A binder for this site on the SKP1-like protein from Pentapetalae faced a mixed chemical problem: it had to cover hydrophobic side chains spread over several helices and a loop while accommodating the acidic and basic groups among them. Substitutions were made in a helical minibinder of 63 residues, and each mutant was compared with the running best. None of these binders was made or assayed, and all structures and binding effects were predictions.

Target sequence: MSSSTMLTLMSKDKEVFTIEQSLAIQSVTIKALVDDDCASSVIPLPNVDAKTLTLVIEFLKKHALFTAAKDEYTKLTQLENKEEVEDSENGEKKRAREEEKKKLDLLDNDVKSVCKDLNNETLLEVIQAANYLNIRALLDVTCQQVADSMKGKTPEEIRKMFKIKNDFTPEEEEAVRKENPWVHE

Starting binder: MTFREEFFDAILDVFAGKGKRKVRKKIKKMSFEELKEYFKKNKKKNENAYIAFLILEKIKKEQ

Here is the predicted structure of the unmutated complex.
Amino acid sequence: MSSSTMLTLMSKDKEVFTIEQSLAIQSVTIKALVDDDCASSVIPLPNVDAKTLTLVIEFLKKHALFTAAKDEYTKLTQLENKEEVEDSENGEKKRAREEEKKKLDLLDNDVKSVCKDLNNETLLEVIQAANYLNIRALLDVTCQQVADSMKGKTPEEIRKMFKIKNDFTPEEEEAVRKENPWVHE
Amino acid sequence: MTFREEFFDAILDVFAGKGKRKVRKKIKKMSFEELKEYFKKNKKKNENAYIAFLILEKIKKEQ
């Protein structure tokens, strides 16, 4: 059974956060510090503000619960495949598996909801933090949200959404219109 | 898988057309400067993919 060791993180704007080591090491960056015995004092995160770090920690907590539920569901599925049990016990194991699957689905939704309603600027800040901290699961979710937000949008709409400058010169824009009267998405 | 591969893997699912697998193989081998030139040369054909690269560039600069 792992101990409840706490780590202290400090945001770019100097707010202090505590987090269980078991949750924090979902970040490969923080895990490397722990492994090198460099995590006993405050860990400064100079590229992550307090708003973003709050969201990151919320994600790490929910993702750990999801991972635990996924592991339990996997165990229940493996037991069904290997054990020979009485018919009455099969009914109980089916109900237990169905309950764990329901829990897993709820936790999956919780994980995905952490970043669901963020404005685009905040979403990009979370992606930057996930990359800096090397949190694969958070990168997966947030990159998919960017991709989903771009569905069905024109290039100009996407530029406005993410404040991306149009770097075509007027001459380039005119050349594109003349060469390609049809426009790709 | 690197961050840029993860980012473009998500984006290619949205803008998937012919050559999705070929694009994945190319970006895996390119330097960041080569990747910039690749999407810039193709921006007239797939402007949304070029904008996705610009979003990635913005993310890396604002660290």

In the starting model, binder helix 1 lay along the target from Ile127 to Lys151, helix 3 reached Phe168, Glu172 and Val176, and helix 4 ran from target Pro155 toward Gln128. Below, all residues numbered above 100 belong to the target.

## Mutant 1: positions 6 and 48

After Glu6 to Arg and Asn48 to Val, the modelled interface was plausibly more stable, and both substitutions were carried forward. In helix 1, Glu6 had paired with target Arg136 but sat beside the like-charged Asp140. Arg6 reversed this arrangement, forming a salt bridge with Asp140 while lying against Arg136 and Leu139. In helix 4, Val48 offered target Ile158 a nonpolar neighbour in place of an amide. This mutant alone could not apportion the credit.

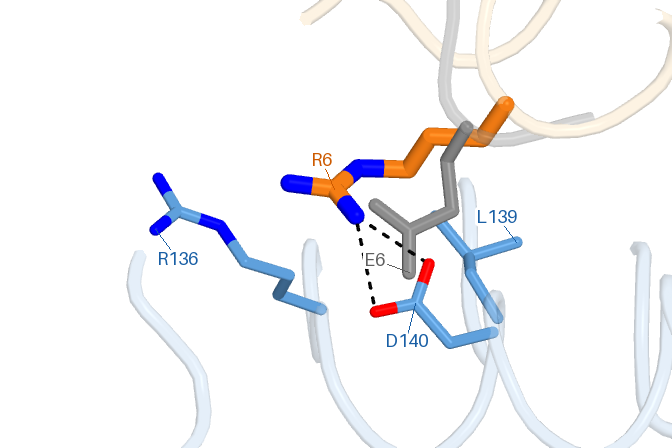
Glu6 to Arg beside target Arg136, Leu139 and Asp140, with the old side chain gray, the new one orange and target residues blue. Only one of the repeated predictions is pictured each time, with dashes for its possible hydrogen bonds; some don't hold up in repeat predictions, and the text doesn't count them.

## Mutant 2: position 51

Ile51 to Phe brought a large loss in predicted affinity. From helix 4, Ile51 had nestled against target Pro155, Ile158 and Arg159. The mutant could not be placed reliably, so crowding by the larger ring was only an inference.

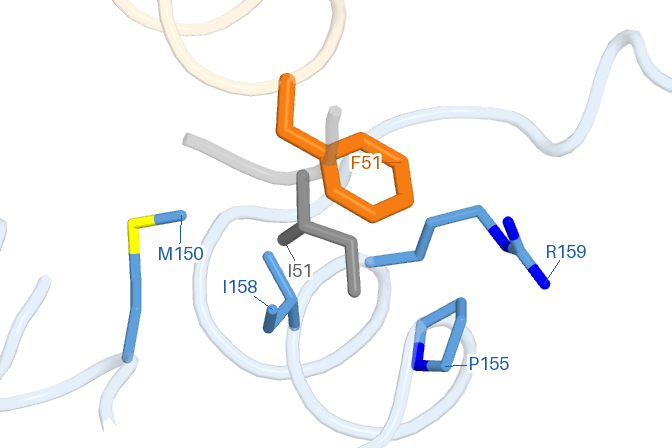
Ile51 to Phe, with target Pro155, Ile158 and Arg159.

## Mutant 3: position 55

When Ile55 to Val was applied, contact with the target was expected to weaken. The shorter helix 4 side chain still met target Phe162 and Ile164 but no longer reached Met150, probably leaving hydrophobic surface less well covered.

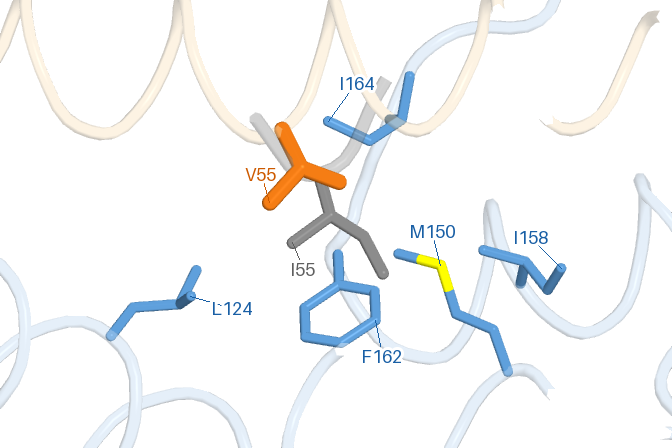
Ile55 to Val, with target Met150, Phe162 and Ile164.

## Mutant 4: positions 41 and 54

With Lys41 to His and Leu54 to Phe, the binder was predicted to grip the target less well. Position 41 in helix 3 made no lasting contact in either form, and Phe54 in helix 4 met target Ile164 as leucine had. Nearby, however, binder Ile51 lost Ile158, and Lys58 lost its hydrogen bond to the Phe162 backbone. The ring may have shifted helix 4, although neither substitution was tested alone.

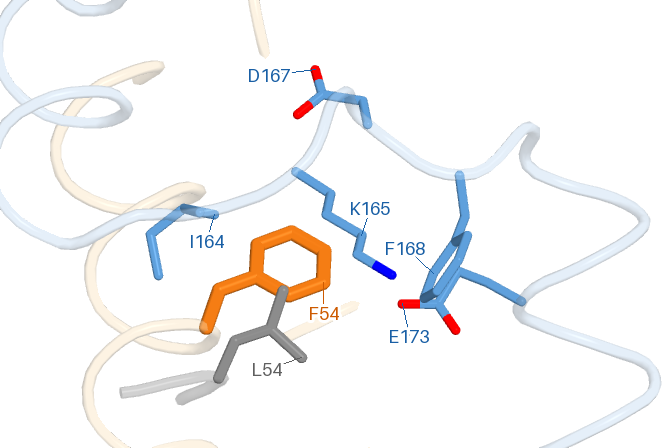
Leu54 to Phe, with target Ile164, Asp167 and Phe168.

## Mutant 5: position 7

With Phe7 to Leu in place, computed binding was far weaker than for the running best. The helix 1 ring had covered target Cys143 and Val146. No dependable bound arrangement emerged for the mutant, suggesting that the smaller, branched leucine could not replace a broad aromatic face.

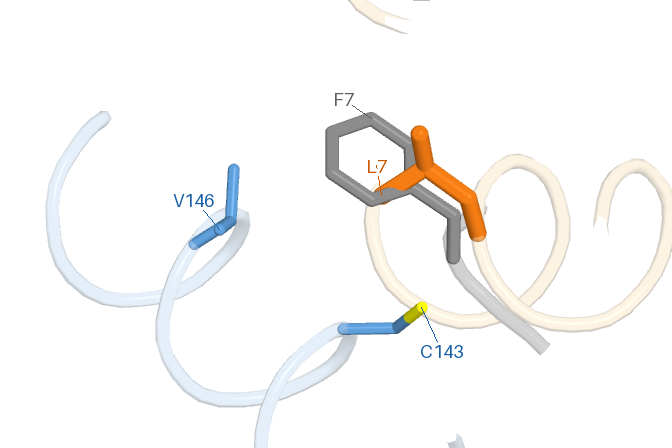
Phe7 to Leu, with target Cys143 and Val146.

## Mutant 6: position 43

The predicted interface after Lys43 to Arg was plausibly more stable, and this mutant became the running best. Both helix 3 side chains rested on target Phe168, but arginine avoided lysine's close approach to the positive Arg159. Since the charge was conserved, the benefit may have come from its placement.

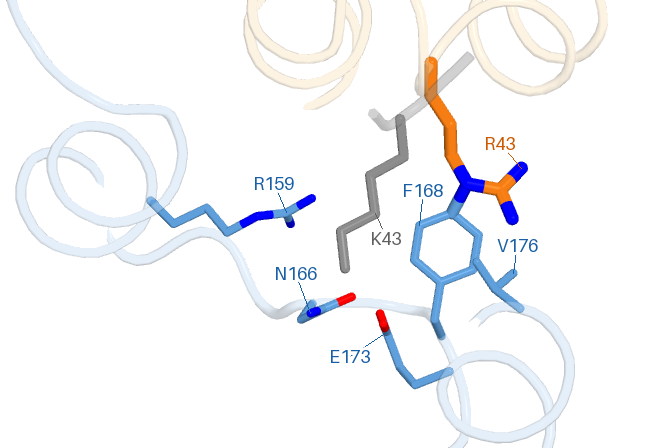
Lys43 to Arg, with target Arg159 and Phe168.

## Mutant 7: position 48

After Val48 to Met, the binder lost predicted affinity relative to the running best. Methionine retained target Ile158 and added Pro155, but binder Phe15 lost Lys151, and Gln63 lost its hydrogen bond to the Gln128 backbone. Accommodating the longer chain may have disturbed the fit elsewhere.

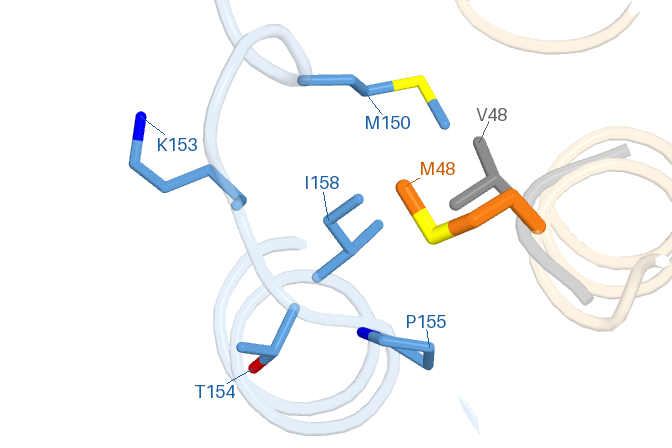
Val48 to Met, with target Pro155 and Ile158.

## Mutant 8: position 51

Ile51 to Phe, now alongside Arg43, was expected to weaken contact greatly. The ring met target Pro155, Ile158 and Arg159 as isoleucine had, but its binder neighbours suffered: Glu47 lost its salt bridge to Arg159, Val48 left Ile158, and Tyr50 no longer lay against Asp167. This was consistent with a bulky group wedging helix 4 away.

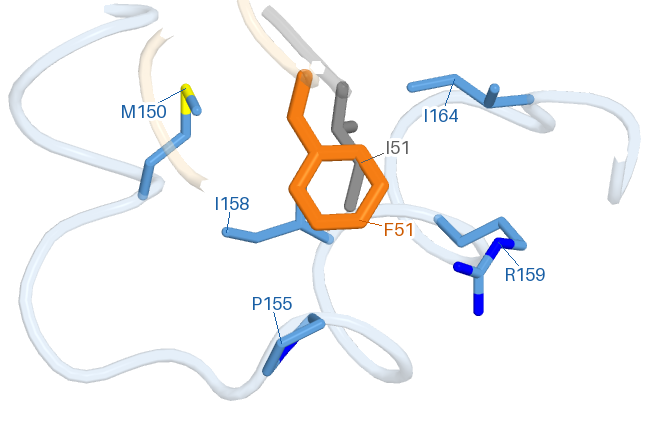
Ile51 to Phe, with target Pro155, Ile158, Arg159 and Ile164.

## Mutant 9: position 6

With Arg6 to Glu, the modelled grip on the target was poorer. Glutamate touched target Leu139 and hydrogen-bonded to the Asp140 backbone, but replaced the salt bridge to Asp140 with a meeting of negative charges. This reversion isolated position 6 and supported a contribution from arginine itself.

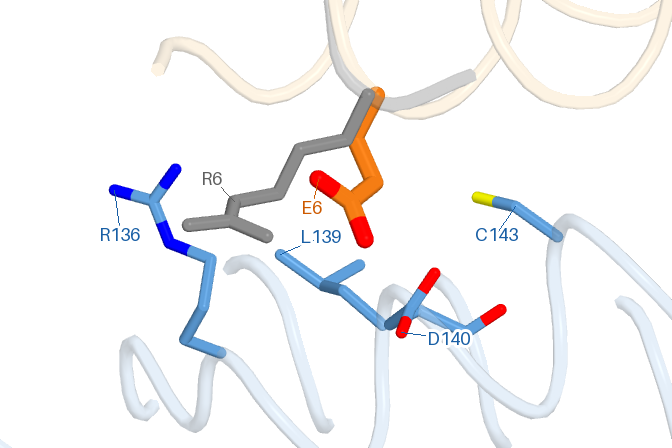
Arg6 to Glu, with target Arg136, Leu139 and Asp140.

## Mutant 10: positions 47 and 54

With Glu47 to Leu and Leu54 to Phe in place, predicted binding was much weaker. In helix 4, Glu47 had touched target Pro155 and paired with Arg159, while Leu54 had met Ile164. Leucine could not preserve that salt bridge, but without a trustworthy model of the complex or either single mutant, the cause remained unresolved.

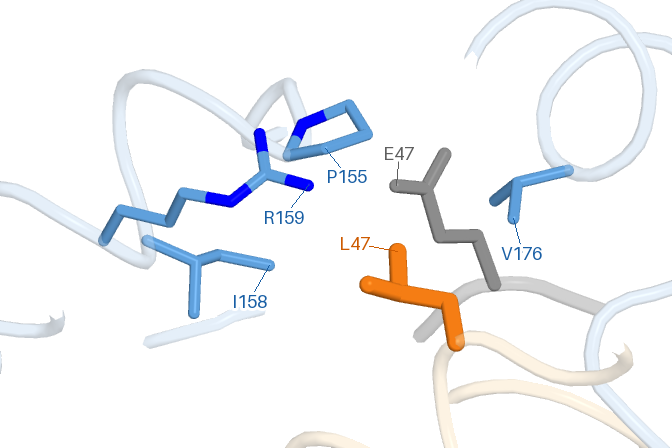
Glu47 to Leu, with target Pro155, Arg159 and Val176.

## Mutant 11: position 51

After Ile51 to Val, the computed interface was plausibly less stable. Valine kept the same target partners, Pro155, Ile158 and Arg159, so these contacts did not explain the decline. Taken with the phenylalanine mutants, it suggested a space that valine underfilled and an aromatic ring overfilled.

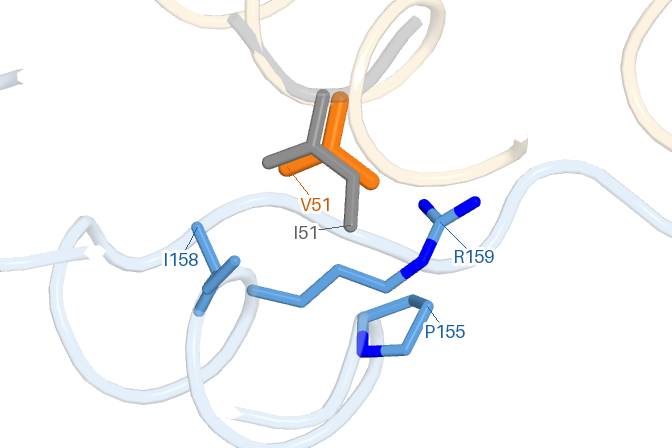
Ile51 to Val, with target Pro155, Ile158 and Arg159.

## Mutant 12: position 47

Glu47 to Pro gave a gain in predicted affinity and was carried forward. Proline gave up the salt bridge with target Arg159, kept Pro155 and added nonpolar contact with Phe168 and Val176. Binder Arg43 also gained a salt bridge to Asp167 and a hydrogen bond to its backbone. Proline is often tolerated at the start of a helix, and here its compact ring may have let the target loop settle closer.

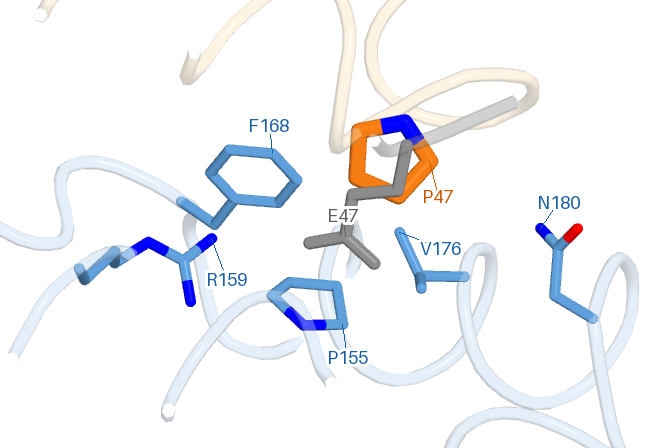
Glu47 to Pro, with target Pro155, Arg159, Phe168 and Val176.

## Mutant 13: position 43

When Arg43 to Gln was applied, the association was predicted to loosen. Glutamine stayed against target Phe168 but lost the salt bridges to Asp167 and Glu172, along with the hydrogen bond to the Asp167 backbone. A neutral amide apparently served this acidic patch less well than a guanidinium group.

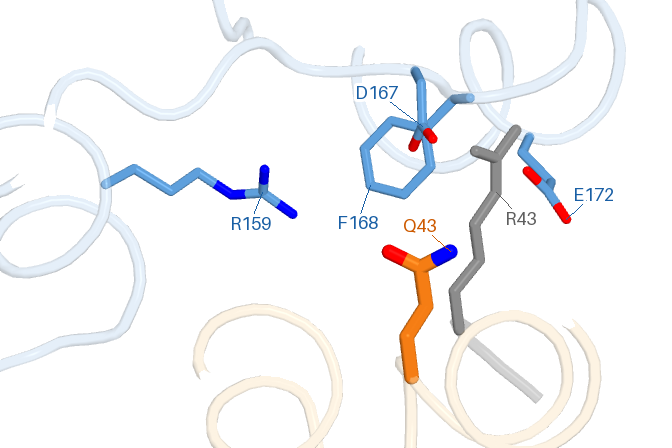
Arg43 to Gln, with target Asp167, Phe168 and Glu172.

## Mutant 14: position 58

With Lys58 to Tyr, the binder was expected to hold the target far less well. Lys58 in helix 4 had donated hydrogen bonds to the backbone of target Phe162 and Lys163. A rigid phenol probably could not mimic that flexible amine, although the mutant's placement was too uncertain to confirm this.

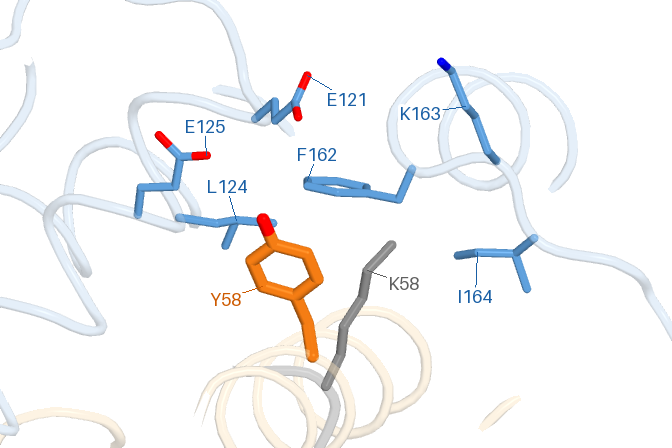
Lys58 to Tyr, with target Leu124, Phe162 and Lys163.

## Mutant 15: position 3

With Phe3 to Glu in place, computed binding fell far below that of the running best. In helix 1, Phe3 had fitted against target Ile127, Asn131 and Leu139, whereas glutamate only grazed Asn134 and Leu139. A carboxylate is costly to desolvate and was presumably ill suited to this largely nonpolar patch.

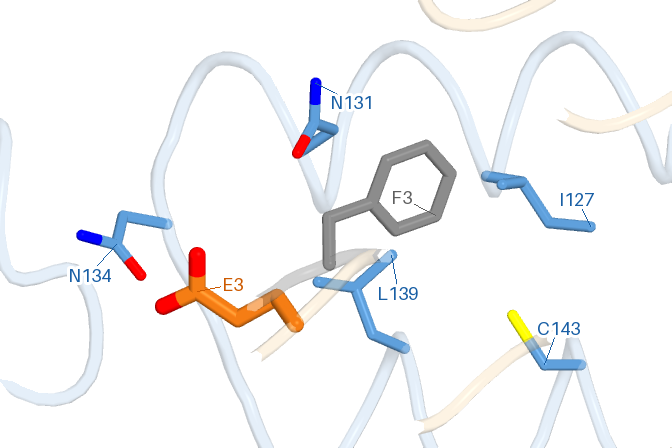
Phe3 to Glu, with target Ile127, Asn131, Asn134 and Leu139.

## Mutant 16: positions 7 and 15

After Phe7 to Leu and Phe15 to Leu, the modelled interface was plausibly much less stable. Leu7 still touched target Cys143, but Leu15, further along helix 1, lost the ring's contacts with Met150 and Lys151. Because Phe7 to Leu alone had been very damaging in an earlier background, the cost at position 15 was uncertain.

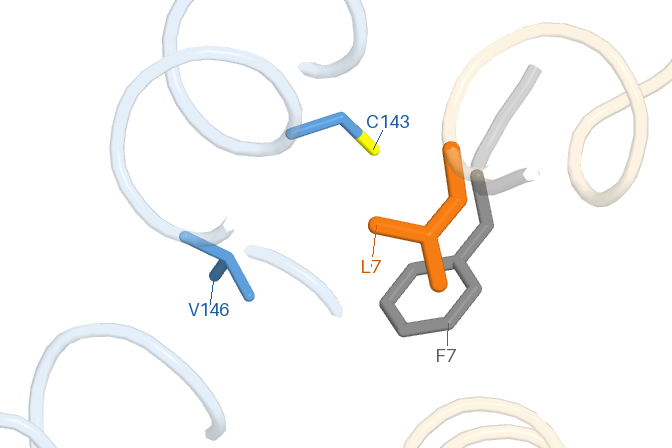
Phe7 to Leu, with target Cys143 and Val146.

## What the predictions favored

Mutant 12 was the best design overall, differing from the start by Glu6 to Arg, Lys43 to Arg, Glu47 to Pro and Asn48 to Val. Its interface was modelled with confidence, and its predicted binding was far better than that of the starting binder.

Final binder: MTFRERFFDAILDVFAGKGKRKVRKKIKKMSFEELKEYFKKNRKKNPVAYIAFLILEKIKKEQ

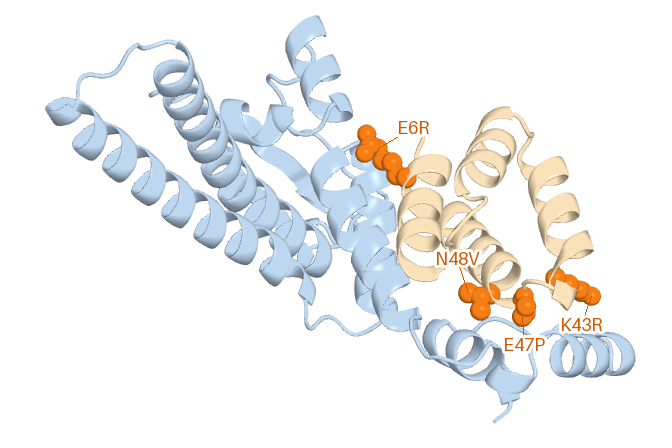
The whole final complex, with the target pale blue, the binder pale orange and the side chains that differ from the start as orange spheres.

The predictions favored a closely fitted hydrophobic face. On binder helix 1, this meant aromatic rings at position 3, against target Ile127 and Leu139, and position 7, against Cys143, with less certain support for Phe15. On helix 4, it meant compact Pro47 and Val48, isoleucine at 51 beside target Ile158, and isoleucine at 55 to reach Met150. Around this face, they favored basic side chains: Arg6 for target Asp140, Arg43 for Asp167 and Glu172, and Lys58 for the backbone of Phe162 and Lys163.

They disfavored added bulk at 48 and 51, smaller side chains at 7, 51 and 55, acidic groups at 3 and 6, and the neutral replacements tried at 43 and 58. Phenylalanine at 54 also warranted caution, although it was never examined alone.